The target was an S-layer homology domain-containing protein from Paenibacillus sp. N3.4, possibly just one domain of the full protein. The site combined a loop with neighboring helices, where a 63-residue minibinder was modelled.

Target sequence: MMIIDEPSMVSDKPLPSFSDISEYWAEANIKQAVRARIVNGYPDGTFKPKATVTQAEFVVMLMNALKPQAEGNALTFTDSAKIGAWAQKSISQAVQAGLIHGYEDGSLRPDAEITPAEMAVVIAKALGQSDEANAAVSFADDRDIPAWAKGSVAFVQKKGIVQGKSNNIFAPQKHATRAEAVTVLLNMLAQMN

Starting binder sequence: MKYKDLTEKQIAEFLEAFYHFLKREGDKEDALYVAGELYLLQIVEDDEEYEYKLNQMRKIINQ

Co-folded model of the target and the binder:
Amino acid sequence: MMIIDEPSMVSDKPLPSFSDISEYWAEANIKQAVRARIVNGYPDGTFKPKATVTQAEFVVMLMNALKPQAEGNALTFTDSAKIGAWAQKSISQAVQAGLIHGYEDGSLRPDAEITPAEMAVVIAKALGQSDEANAAVSFADDRDIPAWAKGSVAFVQKKGIVQGKSNNIFAPQKHATRAEAVTVLLNMLAQMN
Amino acid sequence: MKYKDLTEKQIAEFLEAFYHFLKREGDKEDALYVAGELYLLQIVEDDEEYEYKLNQMRKIINQ
């Protein structure tokens, strides 16, 4: 087992370095998210920027970014038993704050991989936005954006929180990556300053 | 600087996270880091406290 007391006792740590983000589009955002203690990384020196993120994992990352003080109430989703202890606090806080409500069938689906449309809804609520019918969505694939997310996607696009991929694509139902999750969380935090 | 040890409840919660992610990650050290990211970051104030508590858990899972 490695003894790390001596070199790791220095309080001024540089930005982290990960072998799998060099020249990656999200490199600066990933480093900043680790510094802000939103996420960490793997012991082999990788971040896994292209790995997908589940609903429960995103909510924990969201609460790590927001650092709420209020406690949440007991969870009442139809699948609450599937929510691991590691996510219970963060999910209950997010529900209490009105940031997540679950699906129409009453489920949370904690192990389902989150989508950009779902992230947009959560981020818009975190910023205090009600759905706005008059906000324009200008992504090339706007017809693929589900009706329940259109107002939220328009809001986060207007705020510059999401800027689209190549060819102005939002990809509302693709599974979001760790890099995308940390990027939208940092952009959300920038709007709160 | 003195950091509080994890409580018995916190140790149990971390261990539940660790074994949950061990099934996905397949490696103890990877699972330790994932559980640290998803549980410890919620409850620690700074990087030194994080490393202190992660090392506490590393000792436990290797016993």

Every structure and outcome here was computed, with each effect judged from a predicted interface and none measured. At the start, the binder's first two helices met the target's helical residues E57, V60, A85 and W86 and its loop from R37 to P43. Each mutant carried edits to the binder and was compared with the reference, the best design up to that point.

## Mutant 1: A17G, F21Y, L38Q

With A17G, F21Y and L38Q, predicted affinity was much higher. In helix 1, Y21 kept phenylalanine's contact with the target's W86, while also lying against target E57 and hydrogen bonding to it. G17 only grazed W86, and binder H20 now reached that ring. In helix 2, Q38 retained leucine's contacts with target E57, V60 and W86. Polar groups plausibly suited the acidic E57, although no edit could be credited alone. All three entered the reference.

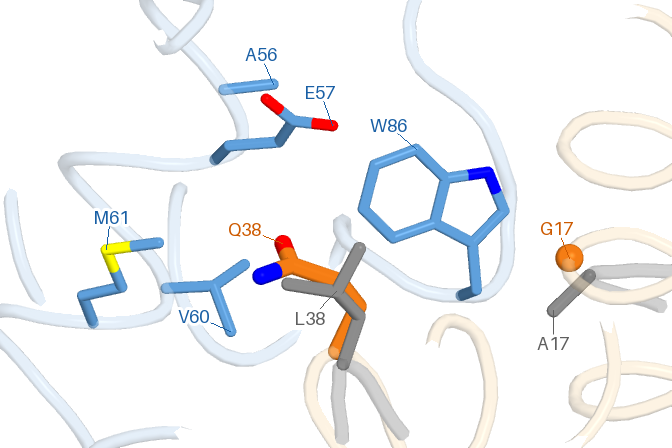
L38Q and A17G near target E57, V60 and W86, with old side chains gray, new ones orange and target residues blue. Each close-up shows one of several predicted models, with close polar atoms joined by dashes; the text follows the consensus of the predictions, so the two can differ.

## Mutant 2: Q38I, L41G

Q38I with L41G brought a large predicted loss, and the binder could no longer be placed reliably. Binder Q38 had rested against target E57, V60 and W86, and L41 against target R37 and V39. Isoleucine removed a polar amide and glycine an entire side chain, so either could have been responsible.

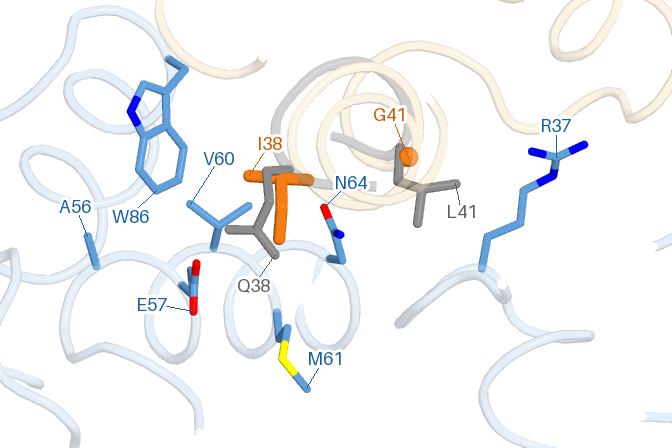
Q38I and L41G beside target R37, E57, V60 and W86.

## Mutant 3: Y3M

Y3M left predicted affinity essentially unchanged. Neither tyrosine nor methionine in this loop near the binder's N-terminus made lasting contact with the target, which probably explained the indifference. The reference kept Y3.

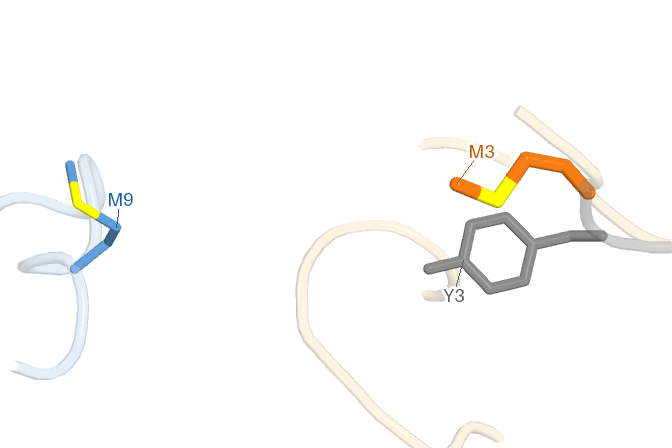
Y3M shown with target M9.

## Mutant 4: Y33E

The modelled interface deteriorated sharply with Y33E, leaving no dependable binding geometry. In helix 2, the tyrosine had lain against the target's P43. Aromatic rings pack well on proline, whereas a carboxylate prefers water or a charged partner, so the new charge may have been unwelcome here.

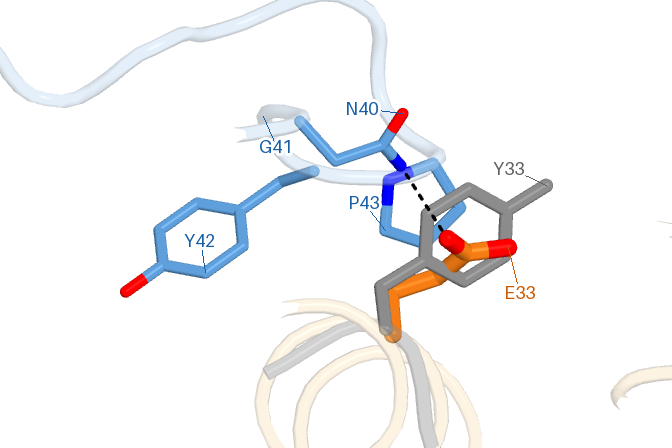
Y33E beside the target loop from N40 to P43.

## Mutant 5: E16K

E16K came out behind in the prediction. The glutamate in helix 1 had touched target G84 and A85 and hydrogen bonded to the A85 backbone. Lysine lay against target W86 instead. A backbone NH needs an acceptor, which lysine's side chain cannot supply, and that probably contributed to the loss.

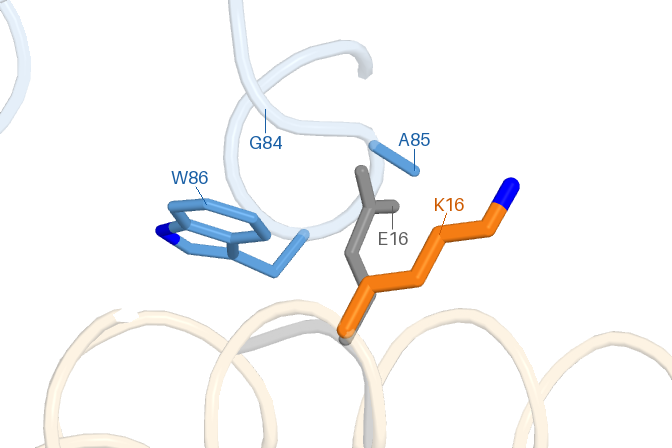
E16K with target G84, A85 and W86.

## Mutant 6: Y21L, G36T

Predicted affinity was far lower for Y21L with G36T, and no trustworthy complex emerged. Leucine lacked both the ring that had met target W86 and the hydroxyl that had bonded to target E57. Threonine added bulk in helix 2, where glycine had just brushed target N40. Lost contacts and crowding were both possible causes.

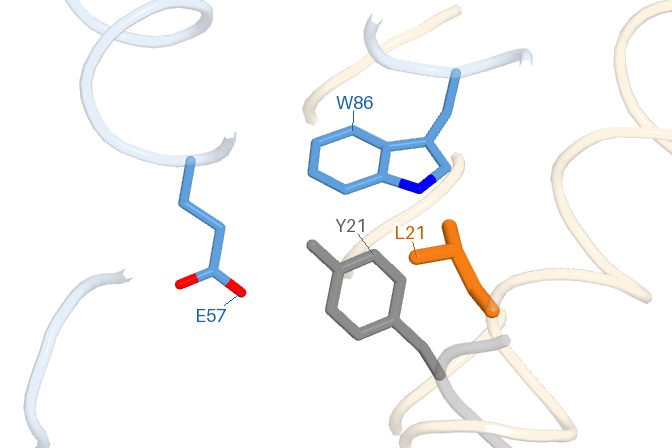
Y21L between target E57 and W86.

## Mutant 7: Q42N, D46S, D47E

Together, Q42N, D46S and D47E gave a predicted loss. Binder Q42 had touched target K89 and hydrogen bonded to S90 and the W86 backbone. The shorter asparagine kept none of this, though its backbone bonded to target N64. Position 46 stayed marginal to target R37, and binder E47 only skimmed the target K13 that D47 had contacted. Reduced reach at 42 was a plausible cause, but was not isolated.

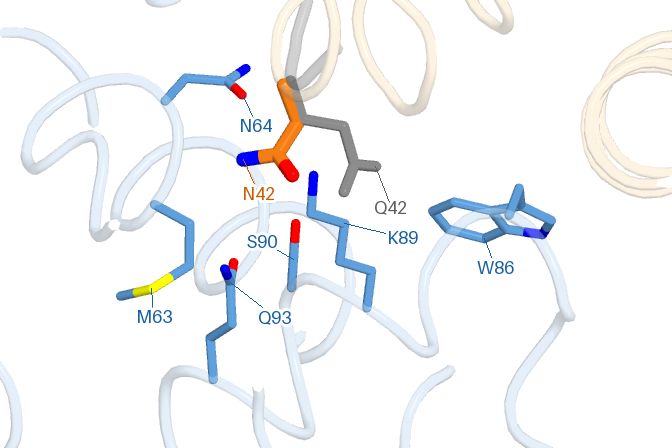
Q42N among target N64, W86, K89 and S90.

## Mutant 8: K2S, E37L, L41V

The mutant carrying K2S, E37L and L41V fell far behind in the prediction, its placement uncertain. Binder E37 had packed against target V39 and N40, bonded to the N40 backbone and formed a salt bridge with target R178. Leucine could replace neither polar interaction. Valine also shortened the side chain facing target R37 and V39, while binder K2 had lacked a steady partner. The helix 2 edits were therefore the likelier causes.

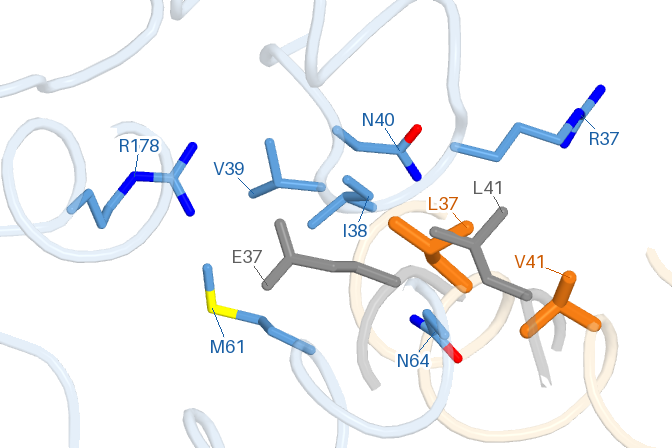
E37L and L41V near target R37, V39, N40 and R178.

## Mutant 9: Y39W

Y39W lowered predicted affinity. Both rings at this helix 2 position contacted the target's W86, so the larger one found no new partner. Binder D47 lost touch with target K13, but the contacts offered no clear explanation.

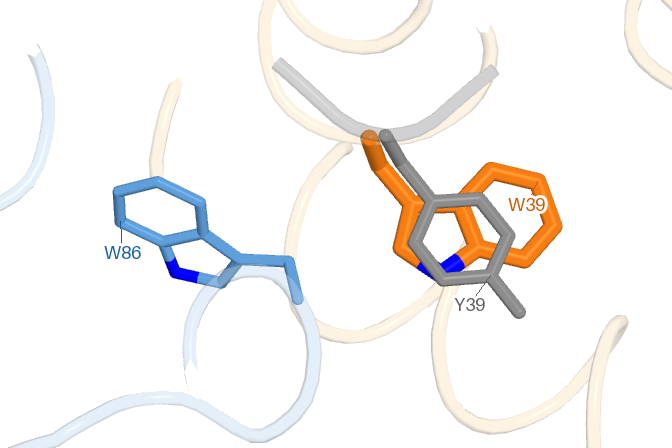
Y39W next to target W86.

## Mutant 10: D30E

With D30E, the modelled interface deteriorated. The longer acid in helix 2 still met target Y42 and P43 and gained a salt bridge with target K48, but it also approached the negatively charged target D44. Meanwhile, binder E25 lost its hydrogen bond and packing with Y42. Repulsion and a disturbed neighbor may have outweighed the new ion pair.

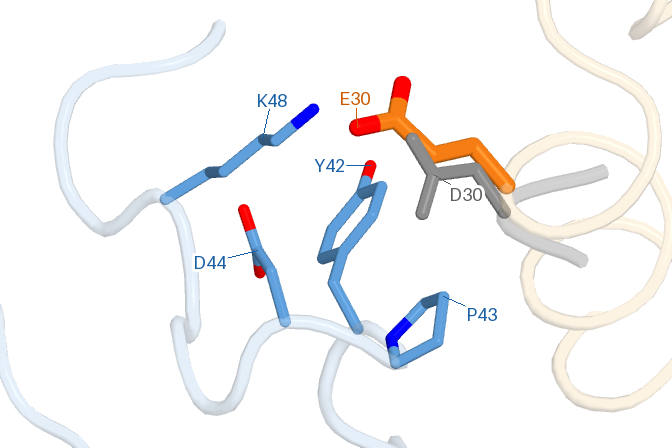
D30E with target Y42, P43, D44 and K48.

## Mutant 11: Y33L, L41F, E45P

A large predicted loss followed Y33L, L41F and E45P, with no convincing placement of the binder. The edits removed the ring beside target P43, put a bulkier group against target R37 and V39, and stiffened the binder loop whose backbone had bonded to R37. Their effects could not be separated.

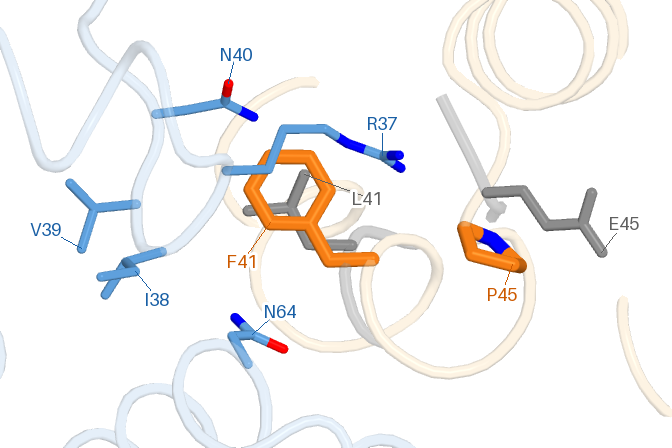
L41F and E45P near target R37, V39 and N40.

## Mutant 12: V34Q

Predicted affinity was lower with V34Q. Like valine, glutamine at this helix 2 position contacted target Y42. Elsewhere, binder Y21 lost target W86, binder Q38 lost target V60, and binder E37 exchanged a hydrogen bond to target N64 for one to G41. The longer side chain may have shifted the fit.

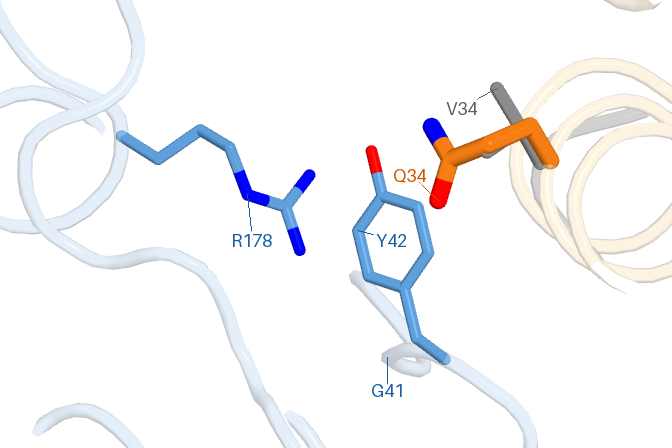
V34Q with target G41, Y42 and R178.

## Mutant 13: K2A, E25Q

K2A and E25Q made the modelled interface deteriorate severely, leaving the binder's position unresolved. Binder K2 had made no persistent contact, whereas E25 in helix 1 had packed and hydrogen bonded with target Y42 and paired with target K48. Glutamine kept the size but not the charge, making the lost salt bridge the main suspect, although K2A was never tested alone.

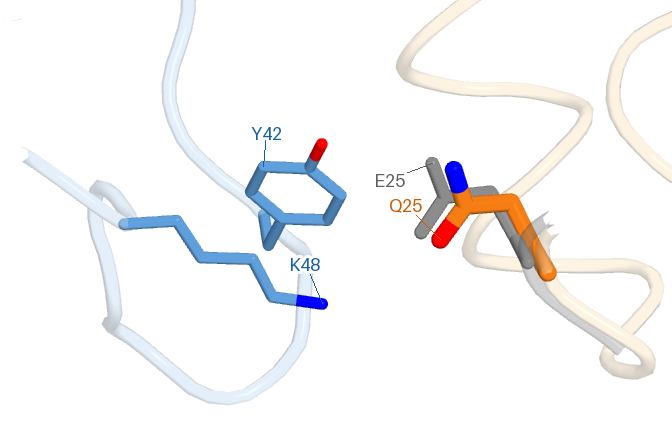
E25Q beside target Y42 and K48.

## Mutant 14: E25F, Q38N, Q42A

E25F, Q38N and Q42A came out well behind in the prediction and yielded no reliable complex. Phenylalanine could not pair with target K48, asparagine had less reach toward target E57 and V60, and alanine had no side-chain group to bond with target S90. Any of these could have contributed.

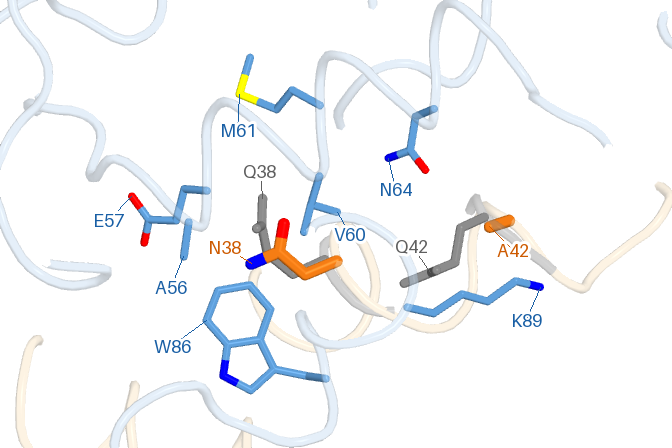
Q38N and Q42A near target E57, V60, W86 and K89.

## Mutant 15: G17A, Y21F, V34Y

Combining G17A, Y21F and V34Y produced a predicted loss. The first two restored starting residues: A17 regained packing with target W86, and F21 touched target E57 and W86 without a hydrogen bond. Binder Y34 bonded to E57 instead, but gave up valine's contact with target Y42. Supplying the hydroxyl from another position apparently did not compensate for the combined changes.

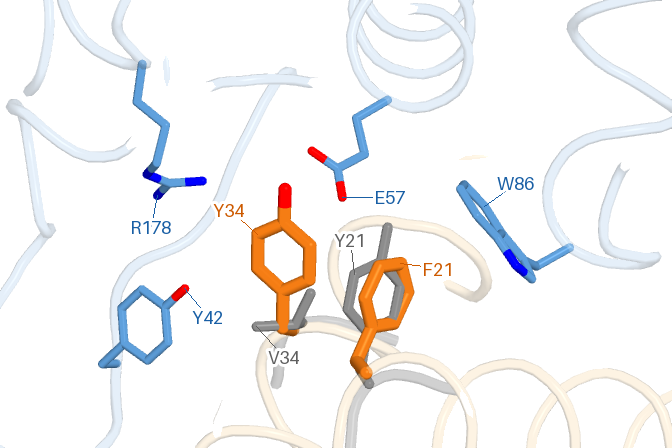
Y21F and V34Y with target Y42, E57 and W86.

## Mutant 16: H20Y

The modelled interface improved with H20Y. Tyrosine in helix 1 preserved histidine's contact with target W86 and added a hydrogen bond to target D111, probably thanks to its longer reach. Binder E16 also came against W86, while Q38 lost contact with it. As at position 21, one side chain offered a ring to tryptophan and a hydroxyl to an acid. H20Y joined the reference.

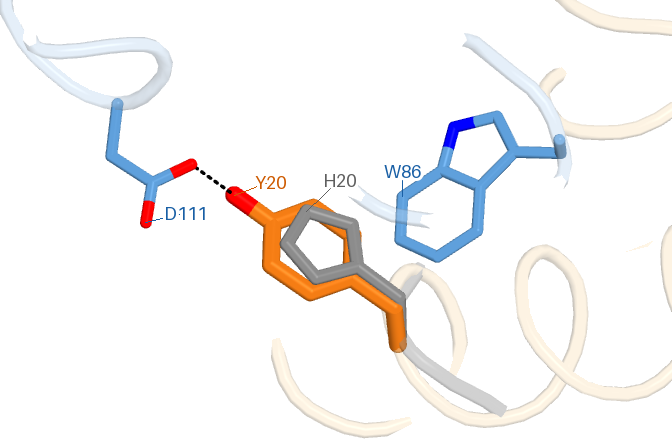
H20Y with target W86 and D111.

## Mutant 17: Y33L, L41M, Q42I

Y33L, L41M and Q42I together lowered predicted affinity. Binder L33 kept the contact with target P43, and M41 added target I38 and N64 to leucine's partners. Binder I42 met target M63 and K89 but lost the hydrogen bond to S90. Broader packing may not have repaid that polar loss, though no edit was isolated.

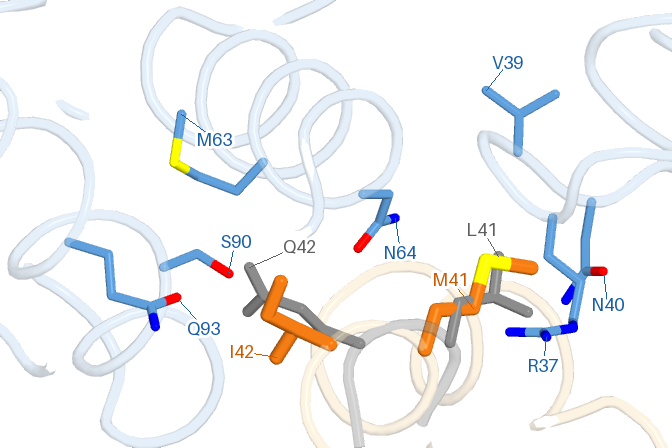
L41M and Q42I among target R37, V39, M63, N64 and S90.

## Mutant 18: Y33S, E45P

Y33S with E45P came out ahead in the prediction. Binder S33 retained the contact with target P43 and the backbone bond to target N40, and added a hydrogen bond to the target's G41 backbone. Binder P45 kept its backbone bond to target R37, and binder V44 gained one. Serine may have suited the target loop, and proline may have steadied the binder's, but their shares were unknown. Both were kept, showing that position 33 did not require a ring and that E45P could be accommodated.

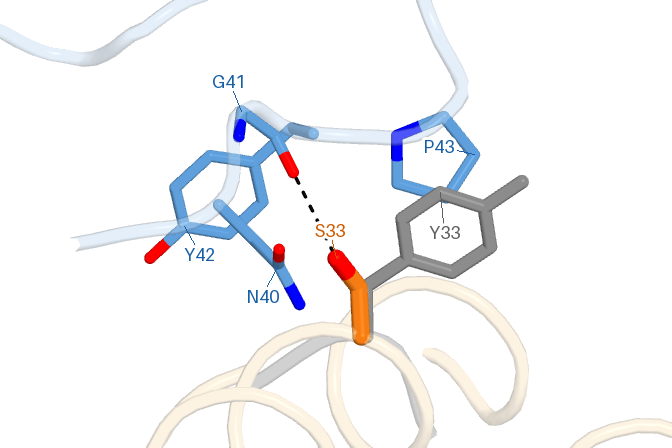
Y33S beside target N40, G41, Y42 and P43.

## What the predictions favored

Mutant 18 was the best design overall, with a confidently modelled interface and much higher predicted affinity than the start. It carried A17G, H20Y, F21Y, Y33S, L38Q and E45P.

Final binder sequence: MKYKDLTEKQIAEFLEGFYYYLKREGDKEDALSVAGEQYLLQIVPDDEEYEYKLNQMRKIINQ

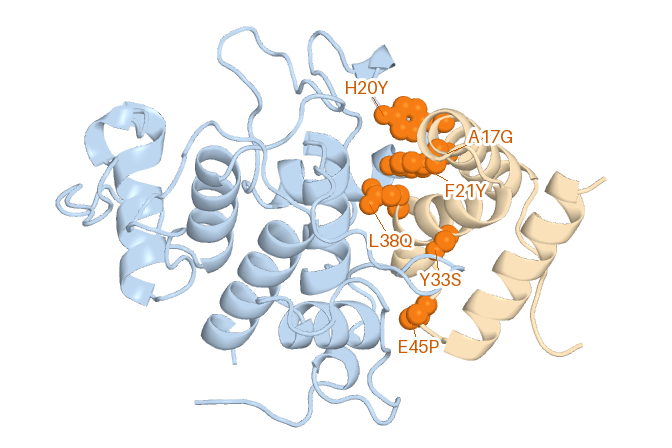
The whole final complex, with the target pale blue, the binder pale orange and side chains differing from the start as orange spheres.

Around target W86, the predictions favored binder tyrosines at 20 and 21, whose hydroxyls reached target D111 and E57, and tyrosine over tryptophan at 39. Glutamines suited binder position 38, beside target E57 and V60, and position 42, near target S90 and Q93, though that evidence came from combined edits.

The favored design kept acids at binder 16 for the target's A85 backbone, at 25 for target K48 and at 37 for target R178, while binder R24 paired with target E57. Along the target loop, it used compact D30, S33 and V34, with L41 against target R37 and V39 and the backbone of binder V44 and P45 bonding to R37.

Single edits argued against lysine at binder 16, glutamate at 30 or 33, and glutamine at 34. Combined edits cautioned against removing the charges at 25 and 37 or replacing L41 and Q42. Overall, the predictions favored side chains that kept their packing while reaching a nearby polar partner, without added bulk or misplaced charge.